# Reading a minibinder's interface with an EF-hand protein

A phenylalanine jutted from a helix of the target, an EF-hand domain-containing protein, and the first helix of a 91-residue minibinder lay against its ring.

Target sequence: MVARKIPKEVQAIFDRYVKNNVRRLAKDEAIAMLEKEFSLAPEQANAMFESFDGDHNGIMSLYEFQQFYQCVGNSAQEMVKKFEELDADGSGKLDVEEAKVGLQASGLGEKEIDFFINSTKGKDGQIDIAQFGNLLFRLKVYEEKSKKKKK

Starting binder: SEEEKEPEMMVILAEVLSQFKIYVTEEEDDRMFDELEKAYRKSPQEFLNLIVKFARKYVDDKEEMVRNVAKDLSKFPVFTKEQLKEMVRNQ

Backbone model:
Amino acid sequence: MVARKIPKEVQAIFDRYVKNNVRRLAKDEAIAMLEKEFSLAPEQANAMFESFDGDHNGIMSLYEFQQFYQCVGNSAQEMVKKFEELDADGSGKLDVEEAKVGLQASGLGEKEIDFFINSTKGKDGQIDIAQFGNLLFRLKVYEEKSKKKKK
Amino acid sequence: SEEEKEPEMMVILAEVLSQFKIYVTEEEDDRMFDELEKAYRKSPQEFLNLIVKFARKYVDDKEEMVRNVAKDLSKFPVFTKEQLKEMVRNQ
């Protein structure tokens, strides 16, 4: 079995913004990509970049972009809208109670919700927009596998 | 407690499988789920070793993936910091 590359459609989007054949985007290029390809407002693109720049080095790698793409894909605006509805004080982060509200419609038990929240929240006890997108995607995977296992 | 172990395992499996989702077919994903569950029930070390094996098999940028998986898994008490550092070192 040969190791696989990130899907070519993801690479193609990212590579449109690459300069000097270096597959890493500085903040300005990454924000431009997020605005143009995913129709994010400048403030939303900046918040998204800061959330996915896990090393806080001001650079987005192709892998970090793939994480974003997997979580939101063509639905970035809808995910951002849901996040903003939950973010009561507009801080750009959800506290535990706000995040729990976002999961209550999922049908999960209290233990599963607690595990998802605790595994997702940052050191400040809060969940940023990238963590929220990852949480929703992991929830989808969890639901798929739980259905198979309970058969 | 037994009651808490099953939900925790399933959340951990979802964490790991979500990282591989775009690299694998549905059939490979289903096989990985079964194999990862079996490894998890054996030991934390067996589970982490299997993740590295899958990263080598399916992912060309395995170094960055393994680092991110280790970071995500560090939030679960079942894995020690030493085990996760070893995982990243051995890729």
């Amino acid at each position: 079995m040969v190791a696989r590359k990130i899907p070519k459609e993801v690479q193609a989007i990212f590579d449109r913004y690459v300069k000097n054949n270096v597959r890493r985007l500085a903040k300005d290029e990454a924000i431009a990509m997020l605005e143009k390809e995913f129709s994010l407002a400048p403030e939303q693109a900046n918040a998204m970049f800061e959330s996915f720049d896990g090393d806080h080095n001001g650079i987005m790698s192709l892998y970090e972009f793939q994480q974003f793409y997997q979580c939101v894909g063509n639905s970035a605006q809808e995910m951002v809208k849901k996040f903003e509805e939950l973010d009561a004080d507009g801080s750009g982060k959800l506290d535990v109670e706000e995040a729990k509200v976002g999961l209550q419609a999922s049908g999960l038990g209290e233990k599963e919700i607690d595990f998802f929240i605790n595994s997702t929240k940052g050191k400040d006890g809060q969940i940023d927009i990238a963590q929220f997108g990852n949480l929703l995607f992991r929830l989808k995977v969890y639901e798929e596998k739980s259905k198979k296992k309970k058969k | 407690s037994e009651e808490e172990k099953e939900p925790e395992m399933m959340v951990i499996l979802a964490e790991v499988l979500s990282q591989f989702k775009i690299y694998v077919t549905e059939e490979e994903d289903d096989r990985m789920f079964d194999e990862l569950e079996k490894a998890y029930r054996k030991s934390p070390q067996e589970f982490l070793n299997l993740i590295v094996k899958f990263a080598r098999k399916y992912v060309d940028d395995k170094e960055e993936m393994v680092r991110n998986v280790a970071k995500d898994l560090s939030k679960f008490p079942v894995f020690t910091k030493e085990q996760l550092k070893e995982m990243v070192r051995n890729q």

That ring was target F115, part of an aromatic surface with F116 and Y142. Nearby, the target offered a positive stripe (K145, K148, K149), a helix bearing Y63 and Q70, and its N-terminal tail.

All structures and binding changes here came from computer prediction, not from experiments. Each mutant was made from, and compared with, the baseline: the best design up to that point. Mutations always refer to the binder.

## 1. S18E and I22L

Binder S18 lay against target F137 and shared a backbone hydrogen bond with Q70, while binder I22 touched target P7 and Q70. The mutations were predicted to destabilize the complex severely. No reliable binding pose emerged, so new contacts could not be read. Glutamate may have been too bulky for serine's place.

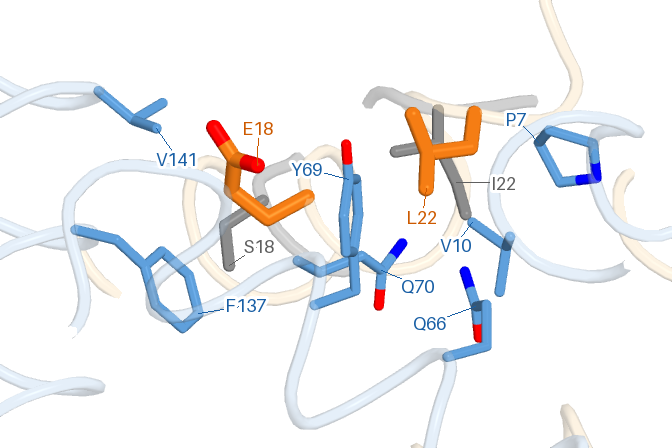
S18E and I22L near target P7, Q70 and F137, with old side chains gray, new ones orange and target residues blue. The close-ups each come from a single predicted structure, whose polar contacts are dashed; the description keeps to bonds found in a majority of the models.

## 2. E6Q and V24T

Binder E6 formed a salt bridge with target K149, and loop residue V24 grazed target R4. Predicted affinity hardly moved, and the baseline stayed. Q6 kept no steady contact, while T24 remained marginal, suggesting that this salt bridge was dispensable.

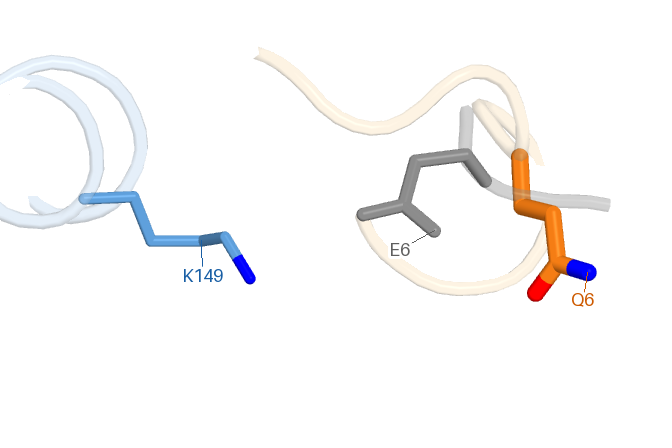
E6Q beside target K149.

## 3. E8I and Y23E

Binder E8 rested on target F115; Y23 touched target I6 and shared a backbone hydrogen bond with R4. Predicted affinity fell sharply. The binder could not be placed with confidence. Trading an aromatic ring for a charge beside nonpolar I6 was a plausible cause, though E8I could also have contributed.

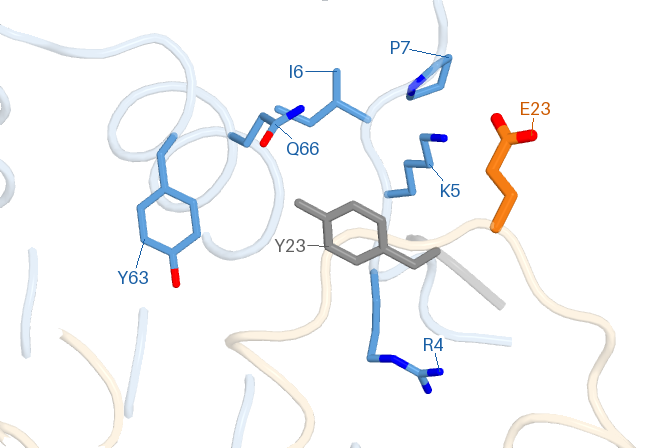
Y23E among target R4, I6, P7 and Q66.

## 4. S18T, D29T and F33L

Binder S18 sat by target Q70 and F137, D29 paired with target K145, and F33 lay along target K145 and K149. Together the mutations were predicted to be very harmful. Again there was no trustworthy pose. Position 18 may have had little room to spare, but neither of its replacements was tested alone.

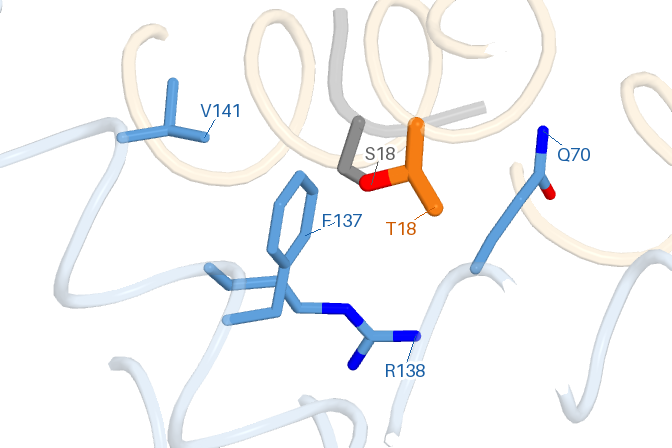
S18T with target Q70, F137, R138 and V141.

## 5. P7I and Y58F

Binder P7 touched target E112 and F115, and Y58 was hydrogen-bonded to target R4, backbone to backbone. This pair was predicted to stabilize the complex and became the baseline. I7 additionally reached target K111, while F58 kept the backbone bond and settled against R4. Better nonpolar packing at either position could explain the gain.

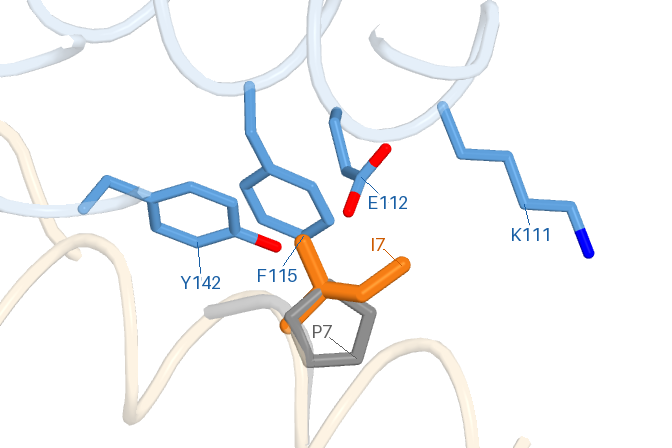
P7I against target K111, E112, F115 and Y142.

## 6. E3P, V24A and E64L

Binder E3 now paired with target K111, and V24 brushed target R4. Binder E64 hydrogen-bonded to target S61 and touched Y63, close to the target's own E64. The mutations were predicted to be harmless, but were not kept. P3 lost the salt bridge, A24 stayed peripheral, and L64 retained only Y63. Relief of charge repulsion may have offset the lost bonds.

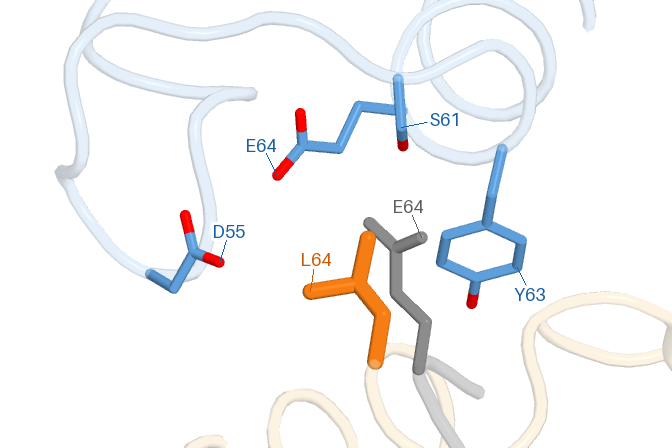
E64L near target S61, Y63 and E64.

## 7. V11S, F33M and K75P

Binder V11 nestled against target F116 and Y142, and F33 against target K145 and K149. Binder K75 touched target S119 and hydrogen-bonded to the backbone of T120 and K121. Predicted affinity fell. S11 touched only target F115, M33 lost K149, and P75 scarcely reached S119. A polar serine probably suited the aromatic surface poorly, although every mutated position gave something up.

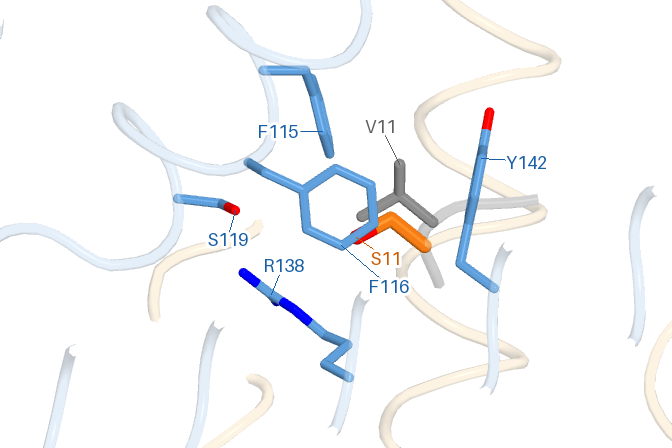
V11S facing target F115, F116 and Y142.

## 8. I7K and F58I

Binder I7 contacted target K111, E112 and F115, while F58 held target R4 through packing and a backbone bond. The mutant was predicted to destabilize the complex greatly. K7 formed a salt bridge with E112 but left K111 and F115. I58 kept its backbone bond and shifted its packing to target M1. The new charge pair apparently could not repay what was lost.

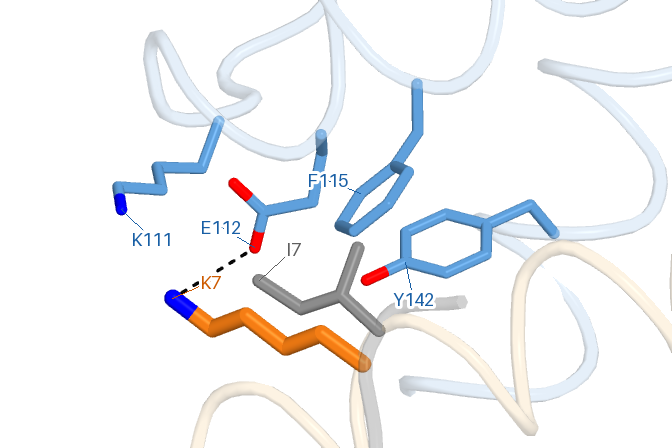
I7K beside target K111, E112 and F115.

## 9. E4W and F33Y

Binder E4 only skimmed target K111 and F115, whereas F33 lay on target K145 and K149. The combination was predicted to be harmful. W4 packed against K111 and F115, and Y33 kept both lysines, so these contacts did not explain the result. Elsewhere, binder M10 traded target K145 for S146, perhaps reflecting a small shift in fit.

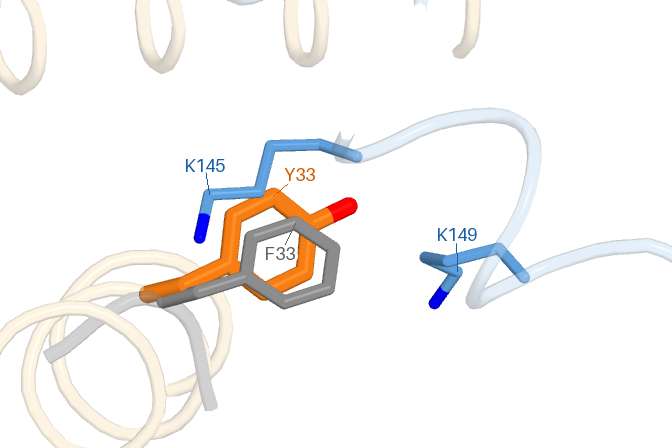
F33Y alongside target K145 and K149.

## 10. E28D and K57F

Binder E28 made a salt bridge with target R4, and K57 leaned on target M1. Predicted affinity was essentially unchanged, leaving the baseline in place. D28 touched M1 and hydrogen-bonded to the backbone of target V2, and F57 covered target M1 and A3, but binder F58 let go of R4. The tail seemed to accept different arrangements about equally.

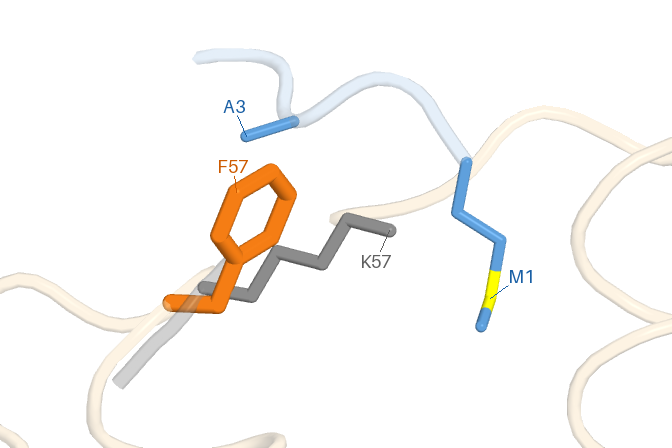
K57F next to target M1 and A3.

## 11. I7F and D29N

Binder I7 sat against target K111, E112 and F115; D29 paired with target K145, near the like-charged E144. A steep fall in predicted affinity followed. F7 left K111 and reached target F116 and Y142, while N29 made a hydrogen bond in place of the salt bridge. The large ring may have displaced the helix, or the lost charge may have mattered more.

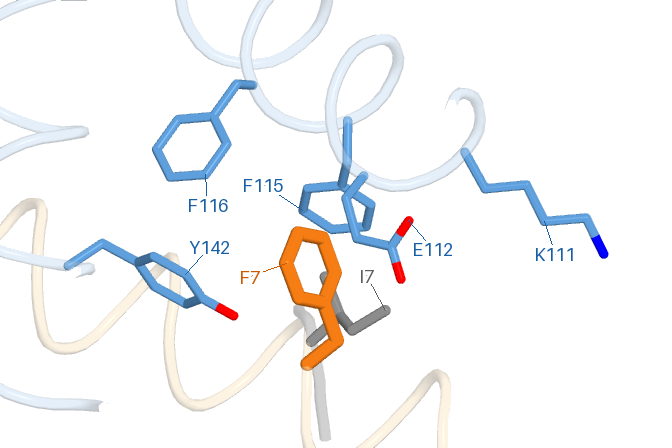
I7F among target E112, F115, F116 and Y142.

## 12. I22Q and D30A

Binder I22 touched target P7 and Q66, and D30 formed salt bridges with target K145 and K148. These mutations were predicted to be strongly harmful. Q22 kept the same neighbours, but A30 had no lasting contact. Removing an acid from the lysine stripe was a likely cause, though added polarity at position 22 could not be excluded.

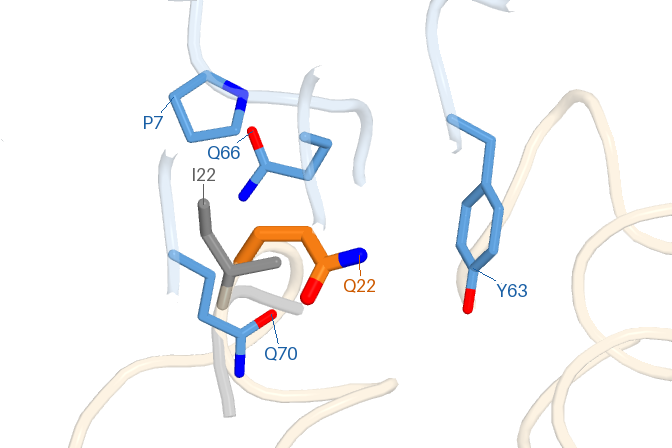
I22Q near target P7, Q66 and Q70.

## 13. E15I and D60E

Binder E15 both packed and formed a salt bridge with target R138, while D60 bonded to target R4 through their backbones. Predicted affinity rose, and both mutations entered the baseline. I15 still lay against R138, E60 only grazed the tail, and binder A14 gained target F116. Arginine has a nonpolar stem, which isoleucine may have covered well enough to outweigh the lost charge pair.

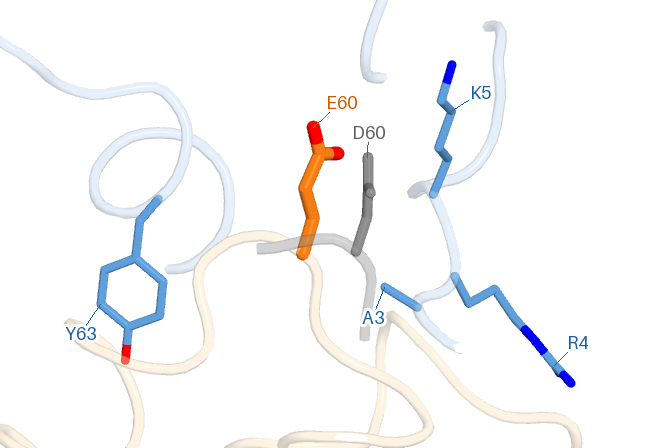
D60E by target A3, R4 and K5.

## 14. V11A, F33Y and E64L

Binder V11 contacted target F115, F116 and Y142; F33 met target K145 and K149; binder E64 engaged target S61 and Y63. The set was predicted to destabilize the complex. A11 retained only F116, Y33 kept its lysines, and L64 lost the S61 bond. Alanine was probably too small for the aromatic surface, although F33Y had also appeared in an earlier unfavorable mutant.

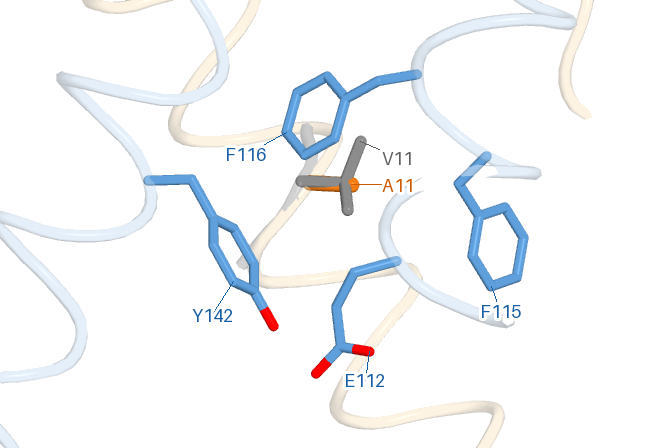
V11A facing target F115, F116 and Y142.

## 15. I7L, Q19R and K57F

In this baseline, binder I7 touched target E112 and F115, Q19 hydrogen-bonded to target Y63, and K57 shared a backbone bond with target A3. The trio was predicted to be helpful and was carried forward. L7 added target K111 and Y142. R19 hydrogen-bonded with target Q67 and Q70 despite the nearby positive R138, and F57 covered target M1 and V2. Because K57F had been part of a neutral mutant, leucine's reach or arginine's bonds seemed the likelier source.

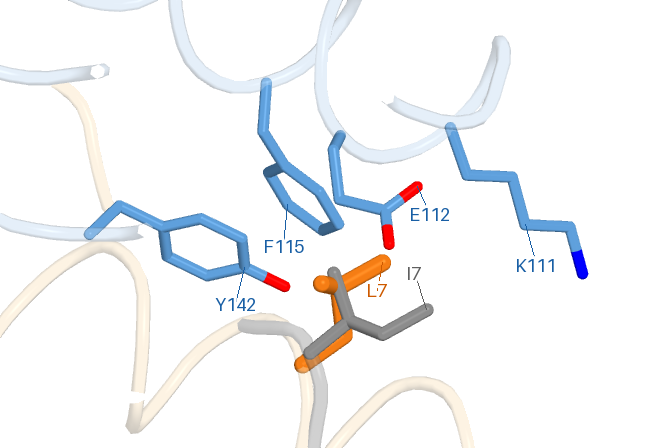
I7L against target K111, E112, F115 and Y142.

## 16. E4D and R19Y

Binder E4 paired with target K111, and R19 bonded to target Q67 and Q70. With these mutations, predicted affinity dropped. D4 preserved the salt bridge, but Y19 made only glancing contact with target Q70 and R138, and binder L7 slipped off target Y142. Losing the hydrogen bonds at position 19 offered the simplest explanation.

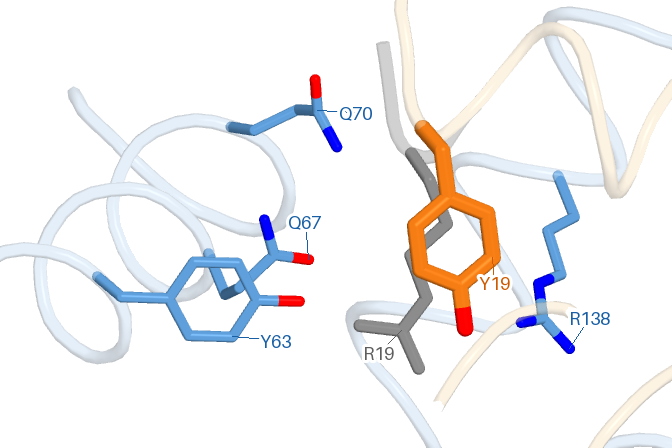
R19Y near target Q67, Q70 and R138.

## 17. F33E and E64F

Binder F33 spanned target K145 and K149, while binder E64 bonded to target S61 and touched Y63. The mutations were predicted to do harm. E33 gained a salt bridge with K145 but lost K149; F64 lay on target Y63 and E64 without the S61 bond. A ring across the lysine stems may have been worth more than another charge pair.

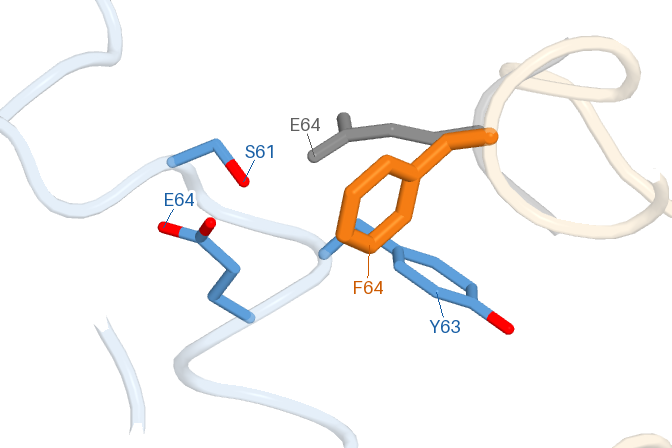
E64F with target S61, Y63 and E64.

## 18. E37K and E64F

Binder E37 formed a salt bridge with target K149, and binder E64 again met target S61 and Y63. This pairing was predicted to destabilize the complex. K37 found no stable partner, and F64 touched only Y63. A positive charge probably suited the lysine stripe poorly, but E64F, shared with the previous mutant, might have contributed to both losses.

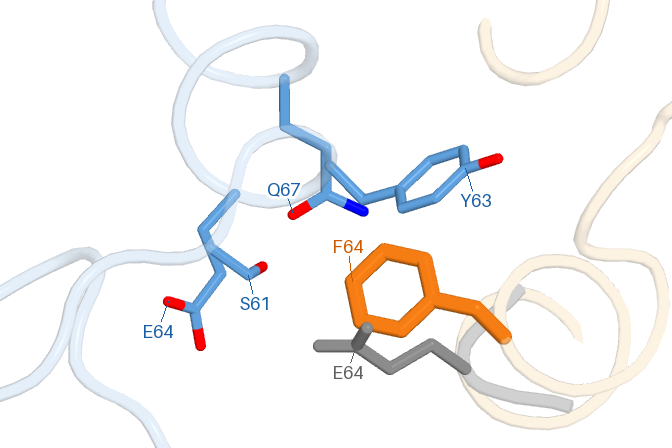
E64F beside target S61, Y63, E64 and Q67.

## What the target wants from a binder

The best design was mutant 15, whose predicted affinity stood far above that of the starting binder, with a confidently modelled interface. Relative to the start, it carried P7L, E15I, Q19R, K57F, Y58F and D60E.

Final binder: SEEEKELEMMVILAIVLSRFKIYVTEEEDDRMFDELEKAYRKSPQEFLNLIVKFARFFVEDKEEMVRNVAKDLSKFPVFTKEQLKEMVRNQ

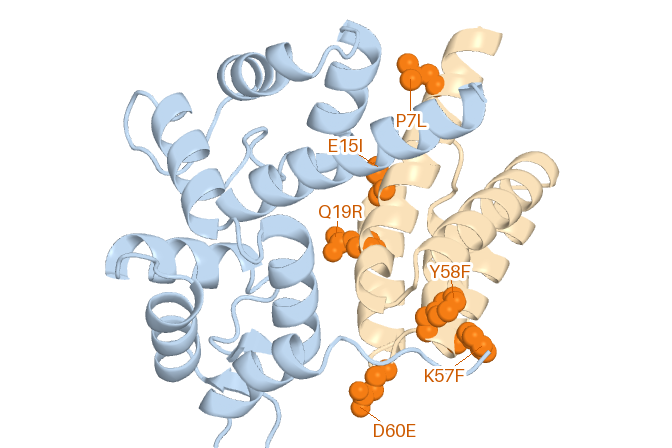
The final complex, with the target pale blue, the binder pale orange and side chains that differ from the start as orange spheres.

Mutations always came in groups, so preferences at single positions are inferences. On the binder's first helix, the predictions favor medium-sized aliphatic side chains: L7 and V11 against the target's aromatic surface, and I15 along target R138. Toward target Q67 and Q70, they favor a small S18, a hydrogen-bonding R19, and the packing of I22 and Y23.

Opposite the target's lysine stripe, the predictions favor acids at binder positions 29, 30 and 37 for the charged tips, with F33 across the nonpolar stems. Binder positions 3, 6, 24, 28 and 57 appear more forgiving.

The predictions argue against lysine or phenylalanine at binder position 7, a smaller or polar residue at 11, a larger one at 18, tyrosine at 19 and phenylalanine at 64. They also discourage polar replacements for I22, an acid at 23, replacing F33, and removing or reversing the negative charges at 29, 30 and 37.